# Editing a minibinder against NuoE

The target was NuoE, a subunit of bacterial NADH-quinone oxidoreductase. Its site combined helical and loop surfaces, with aromatic and aliphatic side chains flanked by charged ones.

Target sequence: MPDLAKIHDIVKVYEKTPTPLIYILKDVQKEFGALNEPILSEVARITRMPLSEIYGVATFYSLFTTKPKGKHVVRCCNNAPCHVNNSKEVLQKIKEYLQVDMGETTADGLFTLEFTSCLGLCAVAPVMMVDNEVYGNLTPEKALAILKDYKLKGSSNA

Starting binder, 79 residues: SSAKEILRRIERDYERFQRGEISDEELYRFMKRELEKAGDEELLELLEEQKEGMKRNRNERRIRLMFKHFMYTLRYPLQ

The predicted pose of the binder on its target:
Amino acid sequence: MPDLAKIHDIVKVYEKTPTPLIYILKDVQKEFGALNEPILSEVARITRMPLSEIYGVATFYSLFTTKPKGKHVVRCCNNAPCHVNNSKEVLQKIKEYLQVDMGETTADGLFTLEFTSCLGLCAVAPVMMVDNEVYGNLTPEKALAILKDYKLKGSSNA
Amino acid sequence: SSAKEILRRIERDYERFQRGEISDEELYRFMKRELEKAGDEELLELLEEQKEGMKRNRNERRIRLMFKHFMYTLRYPLQ
């Protein structure tokens, strides 16, 4: 359960009127990772704004996310340059292993799979990024090995 | 000074938009010009996000709501 009391502390930073909802939502997203319904409902309650208005703002800007992301975000380049077919095979294997399509989160909450813009790494394609780590020169087998390693770490009780 | 002058000009154009005297695209262009003078990269980035959202959603009420909240962001903490 997210600690909704922290939302009150965030909103309190912005005491002056008019209430700067966009700044509030940026800070709330930074704290909680996503602007899901319980979080937006609490923002609505504290700010006394209609939930529909807050949802309207939260869904308008691409900088906001209303769906929770997985513990790790796997990003694959979908640009067309010189390695598209090799990258396609690797991406297809990742989808099969994770059992999700682009933009989806695995059932265990461990991975979200996304496209990313060109990383400038065509010389080492196929490329996959997990969080902030870049992995190049991938084969389908190498990509799965990397993801399996993250799954083992994420499954351990730290 | 310059930040308060920029805000005053943006407020004037926002009022014109509310009265239907200029379009949402005109307001965007005027705001962009003023924010470029201020060098406020955070607000410029937000304004570009808003422009992209307006391309995807042509509903006038929704666009007016977004500019309302953009103005709230811009006015803080100069109120």

The binder faced the site mainly with its third and fourth helices. Each design was made from, and compared with, the best so far, called the template. All structures and outcomes here are computed predictions, untested by experiment.

## Glu49Asp, Leu65Ile, Tyr72Phe and Gln79Ile

In the template, Glu49 hydrogen-bonded to target Ser62, Leu65 touched target Glu53, Tyr72 lay against target Pro18, and Gln79 bonded to the target's Thr17 backbone. After these edits, the binder showed a large predicted loss in affinity. Its pose shifted, Phe72 moved toward target Leu21 and Met49, and Ile65 and Ile79 found no steady partners. Asp49 kept its bonds, but binder Arg56 and Arg62 lost theirs, which may have contributed.

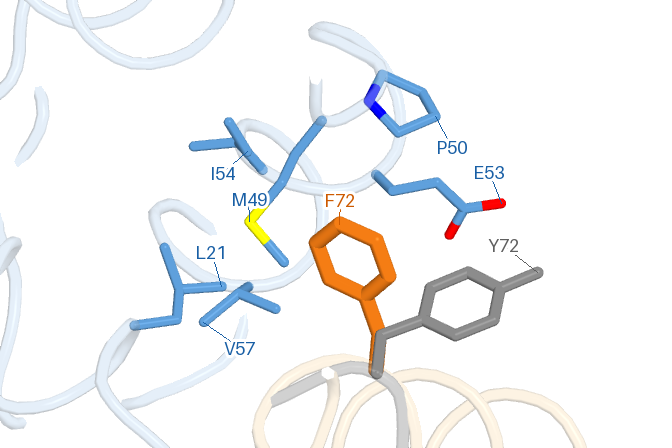
Tyr72Phe near target Leu21, Met49 and Glu53, with the old binder laid onto the new pose (old side chain gray, new orange, target blue). In every panel, a dashed line is a polar contact in that particular model; the text counts only contacts that most of the models share.

## Arg62Lys and Thr73Ser

Binder Arg62 hydrogen-bonded to target Gly56 and Thr59 and rested on target Phe60, while Thr73 touched target Tyr23. The pair was predicted to impair binding. Ser73 kept its contact, but Lys62 retained only Phe60, and binder Gln50 slipped off that ring. Nothing obvious made up for the lost bonds.

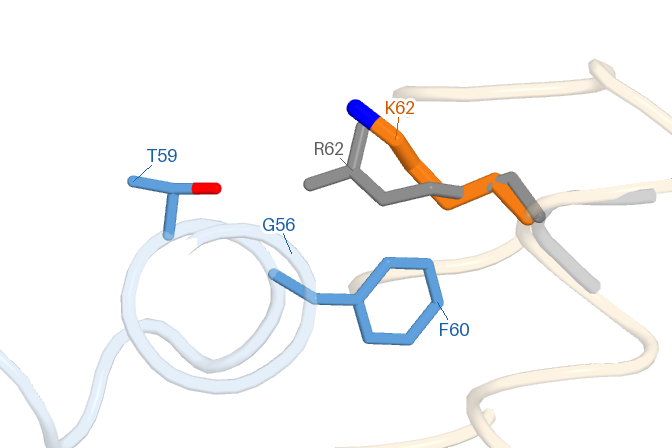
Arg62Lys with target Gly56, Thr59 and Phe60.

## Leu46Tyr and Arg62Gln

Binder Leu46, which packed against target Ile22 and Tyr61, was edited along with Arg62. This variant probably bound worse, according to the prediction. Tyr46 reached additional residues, but Gln62 missed target Thr59 and binder Arg56 lost its backbone bond. The wider contact apparently did not compensate.

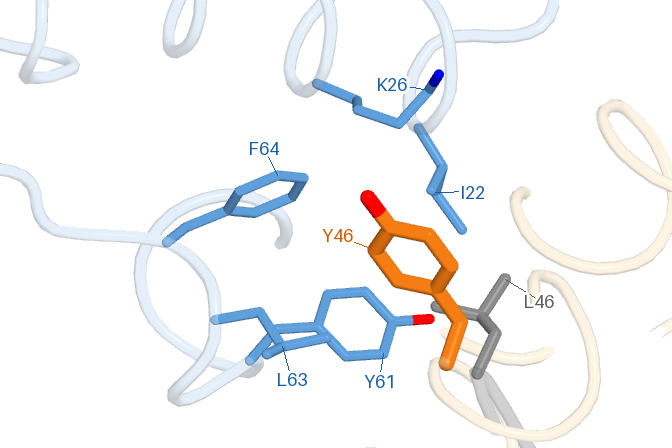
Leu46Tyr among target Ile22, Lys26, Tyr61, Leu63 and Phe64.

## Glu49Lys, Met54Tyr, Met66Ala and Gln79Asn

Alongside binder positions 49 and 79, these edits changed Met54, which grazed target Phe60, and Met66, which covered target Val57, Phe60 and Tyr61. Modelled affinity fell. Tyr54 reached Phe60, but Lys49 gave up the bonds to target Ser62, Ala66 covered less surface, and Asn79 made no lasting contact. Any of those losses could have mattered.

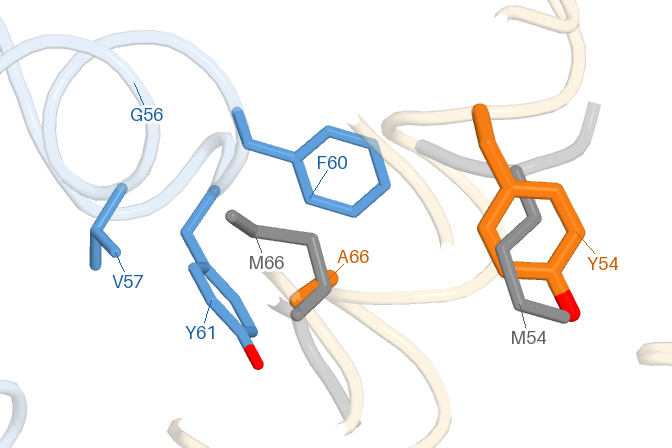
Met66Ala and Met54Tyr with target Val57, Phe60 and Tyr61.

## Glu49Pro and Arg56Leu

Binder Glu49 and Arg56 hydrogen-bonded to target Ser62 and the Phe60 backbone, respectively. The edits severely impaired predicted binding, and no reliable pose emerged. Neither new side chain can form those bonds, and proline may also have distorted the helix.

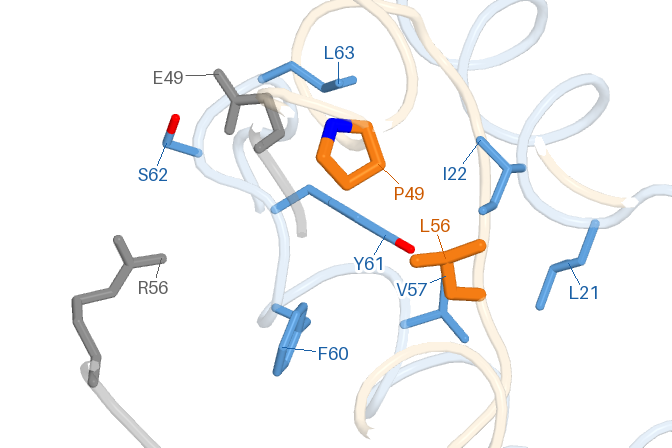
Glu49Pro and Arg56Leu near target Phe60, Tyr61 and Ser62, with the variant laid onto the earlier pose.

## Gln50Phe, Arg62His, Phe70Asn and Tyr72Trp

Binder Gln50 touched target Phe60 and hydrogen-bonded to Tyr61, and Phe70 brushed target Ile22. Both changed together with Arg62 and Tyr72. The variant was expected to bind far worse. Its placement was too uncertain for contacts to explain why.

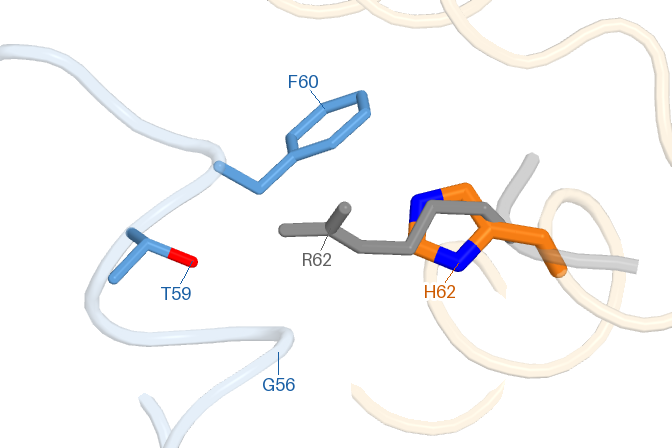
Arg62His with target Gly56, Thr59 and Phe60.

## Arg62Leu, Leu65Asn, His69Leu and Phe70Trp

Among these fourth-helix residues, His69 sat against target Leu21, Ile22, Met49 and Val57 while hydrogen-bonding to Glu53. After the edits, computed affinity dropped sharply, with no dependable pose. Leucine cannot supply histidine's polar bond, one possible cause among several.

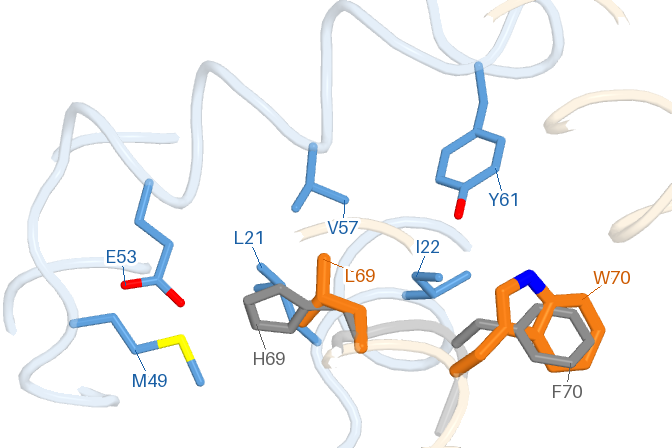
His69Leu and Phe70Trp near target Leu21, Ile22 and Glu53, with the variant laid onto the earlier pose.

## Glu49Arg, Met54Trp, Arg62Tyr and Arg75Tyr

Binder Arg75 had rested on target Pro18, and the other three residues lay around the target's Phe60 and Ser62. This set greatly weakened predicted binding and left the complex unresolved. Charge reversal at 49 and added aromatic bulk were both plausible causes.

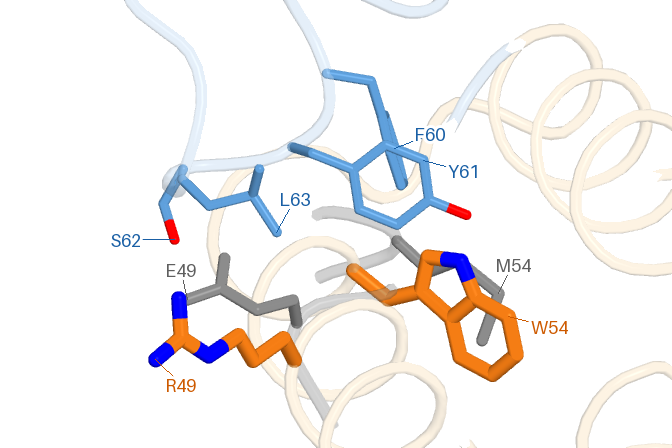
Glu49Arg and Met54Trp with target Phe60, Tyr61, Ser62 and Leu63.

## Met54Leu, Asn57Ile, Arg62Tyr and Tyr76Gln

Binder Tyr76 spread across target Tyr14, Lys16, Pro20 and Tyr23 and bonded to the Val13 backbone. Asn57 had no steady partner, while Met54 and Arg62 bordered target Phe60. The variant was predicted to bind much worse. Gln76 and Tyr62 merely skimmed the target, and Leu54 and Ile57 held nothing, suggesting a weakened grip at both ends of the site.

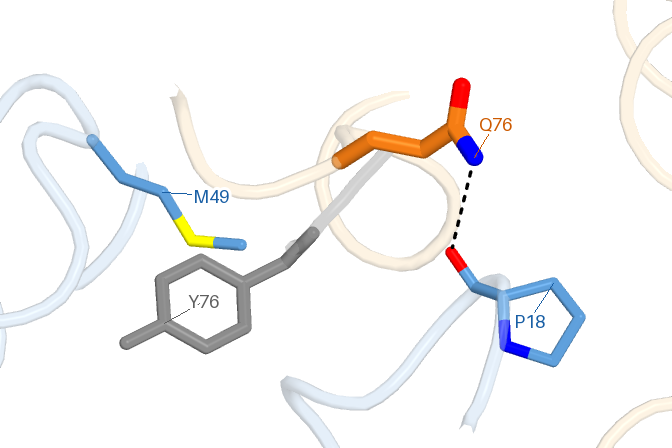
Tyr76Gln near target Pro18 and Met49, with the old binder laid onto the new pose.

## Glu49Phe, Gly53Phe, Leu65His and Tyr72Trp

Binder Gly53 lay just within reach of target Phe60, and Glu49, Leu65 and Tyr72 met target Ser62, Glu53 and Pro18. The edits brought a large loss in modelled affinity and no trustworthy pose. Four larger side chains may have crowded the interface.

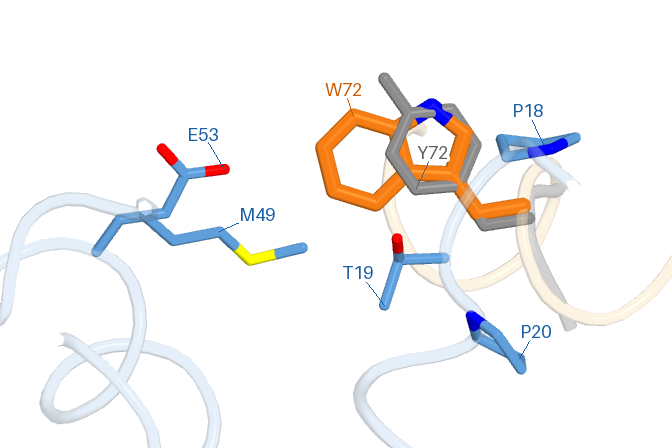
Tyr72Trp near target Pro18, Thr19 and Pro20, with the variant laid onto the earlier pose.

## Ala38Leu and Thr73Val

Binder Ala38 had no steady target contact, and Thr73 touched target Tyr23. The pair left predicted binding about unchanged. The pose differed, however, with Val73 against target Ile22, Val57 and Tyr61 and Leu38 still unengaged. One hydrophobic contact may simply have been traded for others.

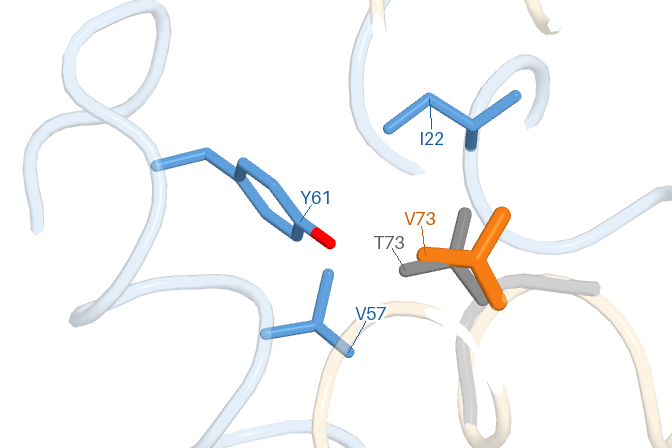
Thr73Val with target Ile22, Val57 and Tyr61, with the old binder laid onto the new pose.

## Leu46Thr and Lys68Pro

Binder Leu46 packed against target Ile22 and Tyr61, and Lys68 formed a salt bridge with target Glu53. The variant was computed to bind far worse and could not be placed with confidence. Proline removed the charge and probably disrupted the helix, while threonine offered less hydrophobic surface.

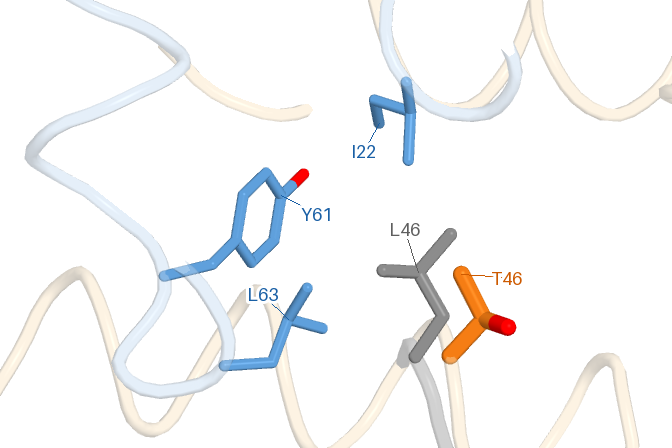
Leu46Thr near target Ile22, Tyr61 and Leu63, with the variant laid onto the earlier pose.

## Glu42Asp, Gln50Thr, Tyr76Ile and Gln79Tyr

Binder Glu42, salt-bridged to target Lys26, changed along with Gln50 and the C-terminal contacts Tyr76 and Gln79. Predicted affinity fell steeply. Asp42 lost the bridge, perhaps being too short, and Thr50 kept only its bond to target Tyr61. Ile76 touched just target Pro20 and Tyr23, and Tyr79 found no stable partner.

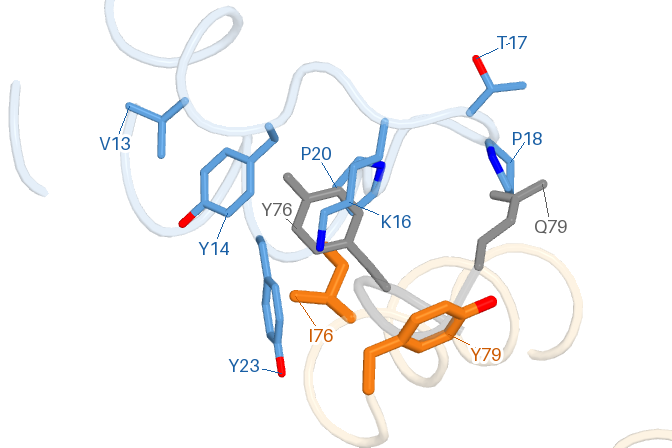
Tyr76Ile and Gln79Tyr near target Tyr14, Thr17, Pro20 and Tyr23.

## Tyr72His and Tyr76Arg

These two binder tyrosines covered target Pro18 and the patch around Tyr14. Replacing them impaired modelled binding. His72 added a bond to the target's Thr19 backbone, but Arg76 touched only target Pro20. Losing the broad ring at 76 likely outweighed the new bond.

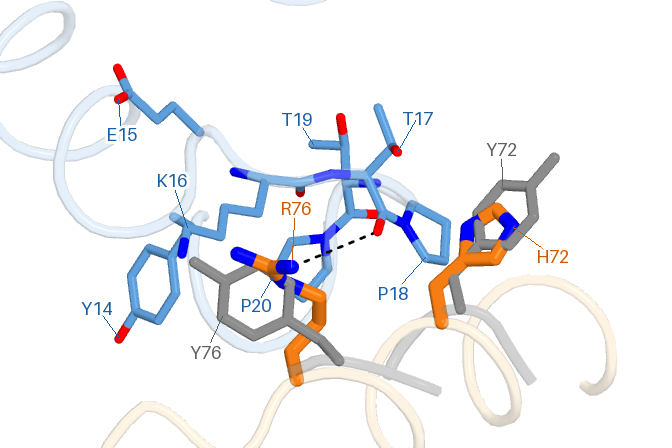
Tyr76Arg and Tyr72His near target Tyr14, Pro18, Thr19 and Pro20.

## Gly53Glu, Met66Gly, Thr73Tyr and Gln79Asp

Binder Gly53 and Met66 faced target Phe60, while Thr73 and Gln79 met target Tyr23 and Thr17. The variant was expected to bind much worse, and its pose was uncertain. Glycine removed methionine's packing surface and may have loosened the helix, though no edit was isolated.

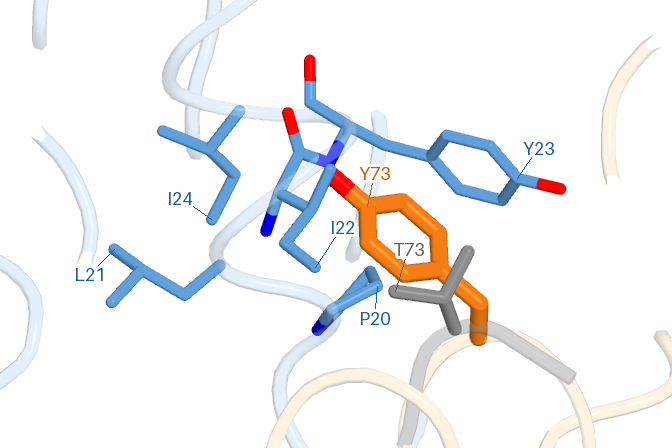
Thr73Tyr near target Ile22 and Tyr23, with the variant laid onto the earlier pose.

## Glu49Asp, Gln50Phe, Arg62Lys and Tyr72Arg

Binder Glu49, Gln50 and Arg62 contacted the target stretch from Gly56 to Ser62, and Tyr72 lay on target Pro18. After these edits, the binder showed a predicted gain in affinity and became the template.

Asp49 kept the bonds to target Ser62 and added one to the Leu63 backbone. Phe50 packed against target Phe60 and Tyr61, Arg72 bonded to the target's Thr19 backbone, and Lys62 made only packing contacts. Aromatic packing and new backbone bonds plausibly offset the bonds lost at 50 and 62. Three of these edits had appeared in losing designs, so credit belonged to the combination.

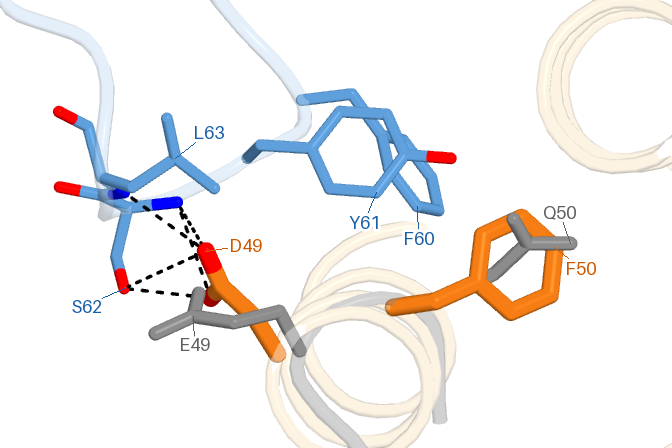
Glu49Asp and Gln50Phe with target Phe60, Tyr61, Ser62 and Leu63.

## Thr73Ser and Pro77Arg

In the new template, Thr73 touched target Tyr23 and Pro77 barely reached it. The pair improved predicted binding and was carried forward. Ser73 and Arg77 both packed against Tyr23. Binder Asn57 reached target Phe60 and Met66 gained a backbone bond to Tyr61, while Lys62 let go. Arginine's reach or the removal of a helical proline may have helped, but neither edit was tested alone.

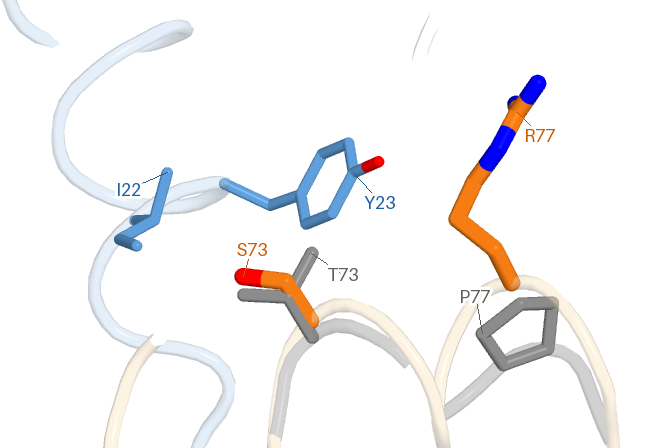
Thr73Ser and Pro77Arg with target Ile22 and Tyr23.

## What the target wants from a binder

The best design carried Glu49Asp, Gln50Phe, Arg62Lys, Tyr72Arg, Thr73Ser and Pro77Arg, and was predicted to bind far better than the start.

Final sequence: SSAKEILRRIERDYERFQRGEISDEELYRFMKRELEKAGDEELLELLEDFKEGMKRNRNERKIRLMFKHFMRSLRYRLQ

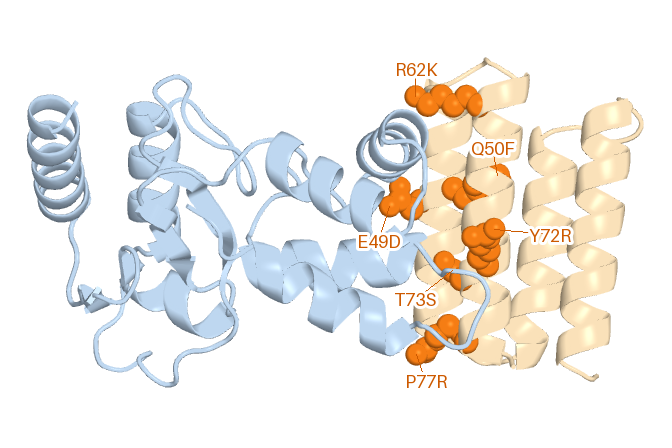
The final complex, with the target pale blue, the binder pale orange and changed side chains as orange spheres.

The predictions favored a hydrophobic center, with binder Leu46, Phe50 and Met66 against target Ile22, Val57, Phe60 and Tyr61, and His69 combining packing with a bond to target Glu53. Around it, they favored a short acid at binder position 49 for target Ser62 and Leu63, arginines at 56 and 72 for the target backbone, and salt bridges from Glu42 and Lys68 to target Lys26 and Glu53. Near target Tyr23, they favored Tyr76, supported by a small residue at 73 and arginine at 77. Position 62 could do without its original hydrogen bonds.

Designs fared poorly in the predictions when they replaced Tyr76, shrank Met66, removed the acid at 49, put proline into a contact helix or added several bulky residues at once. Because edits always came in groups, these preferences remain inferences.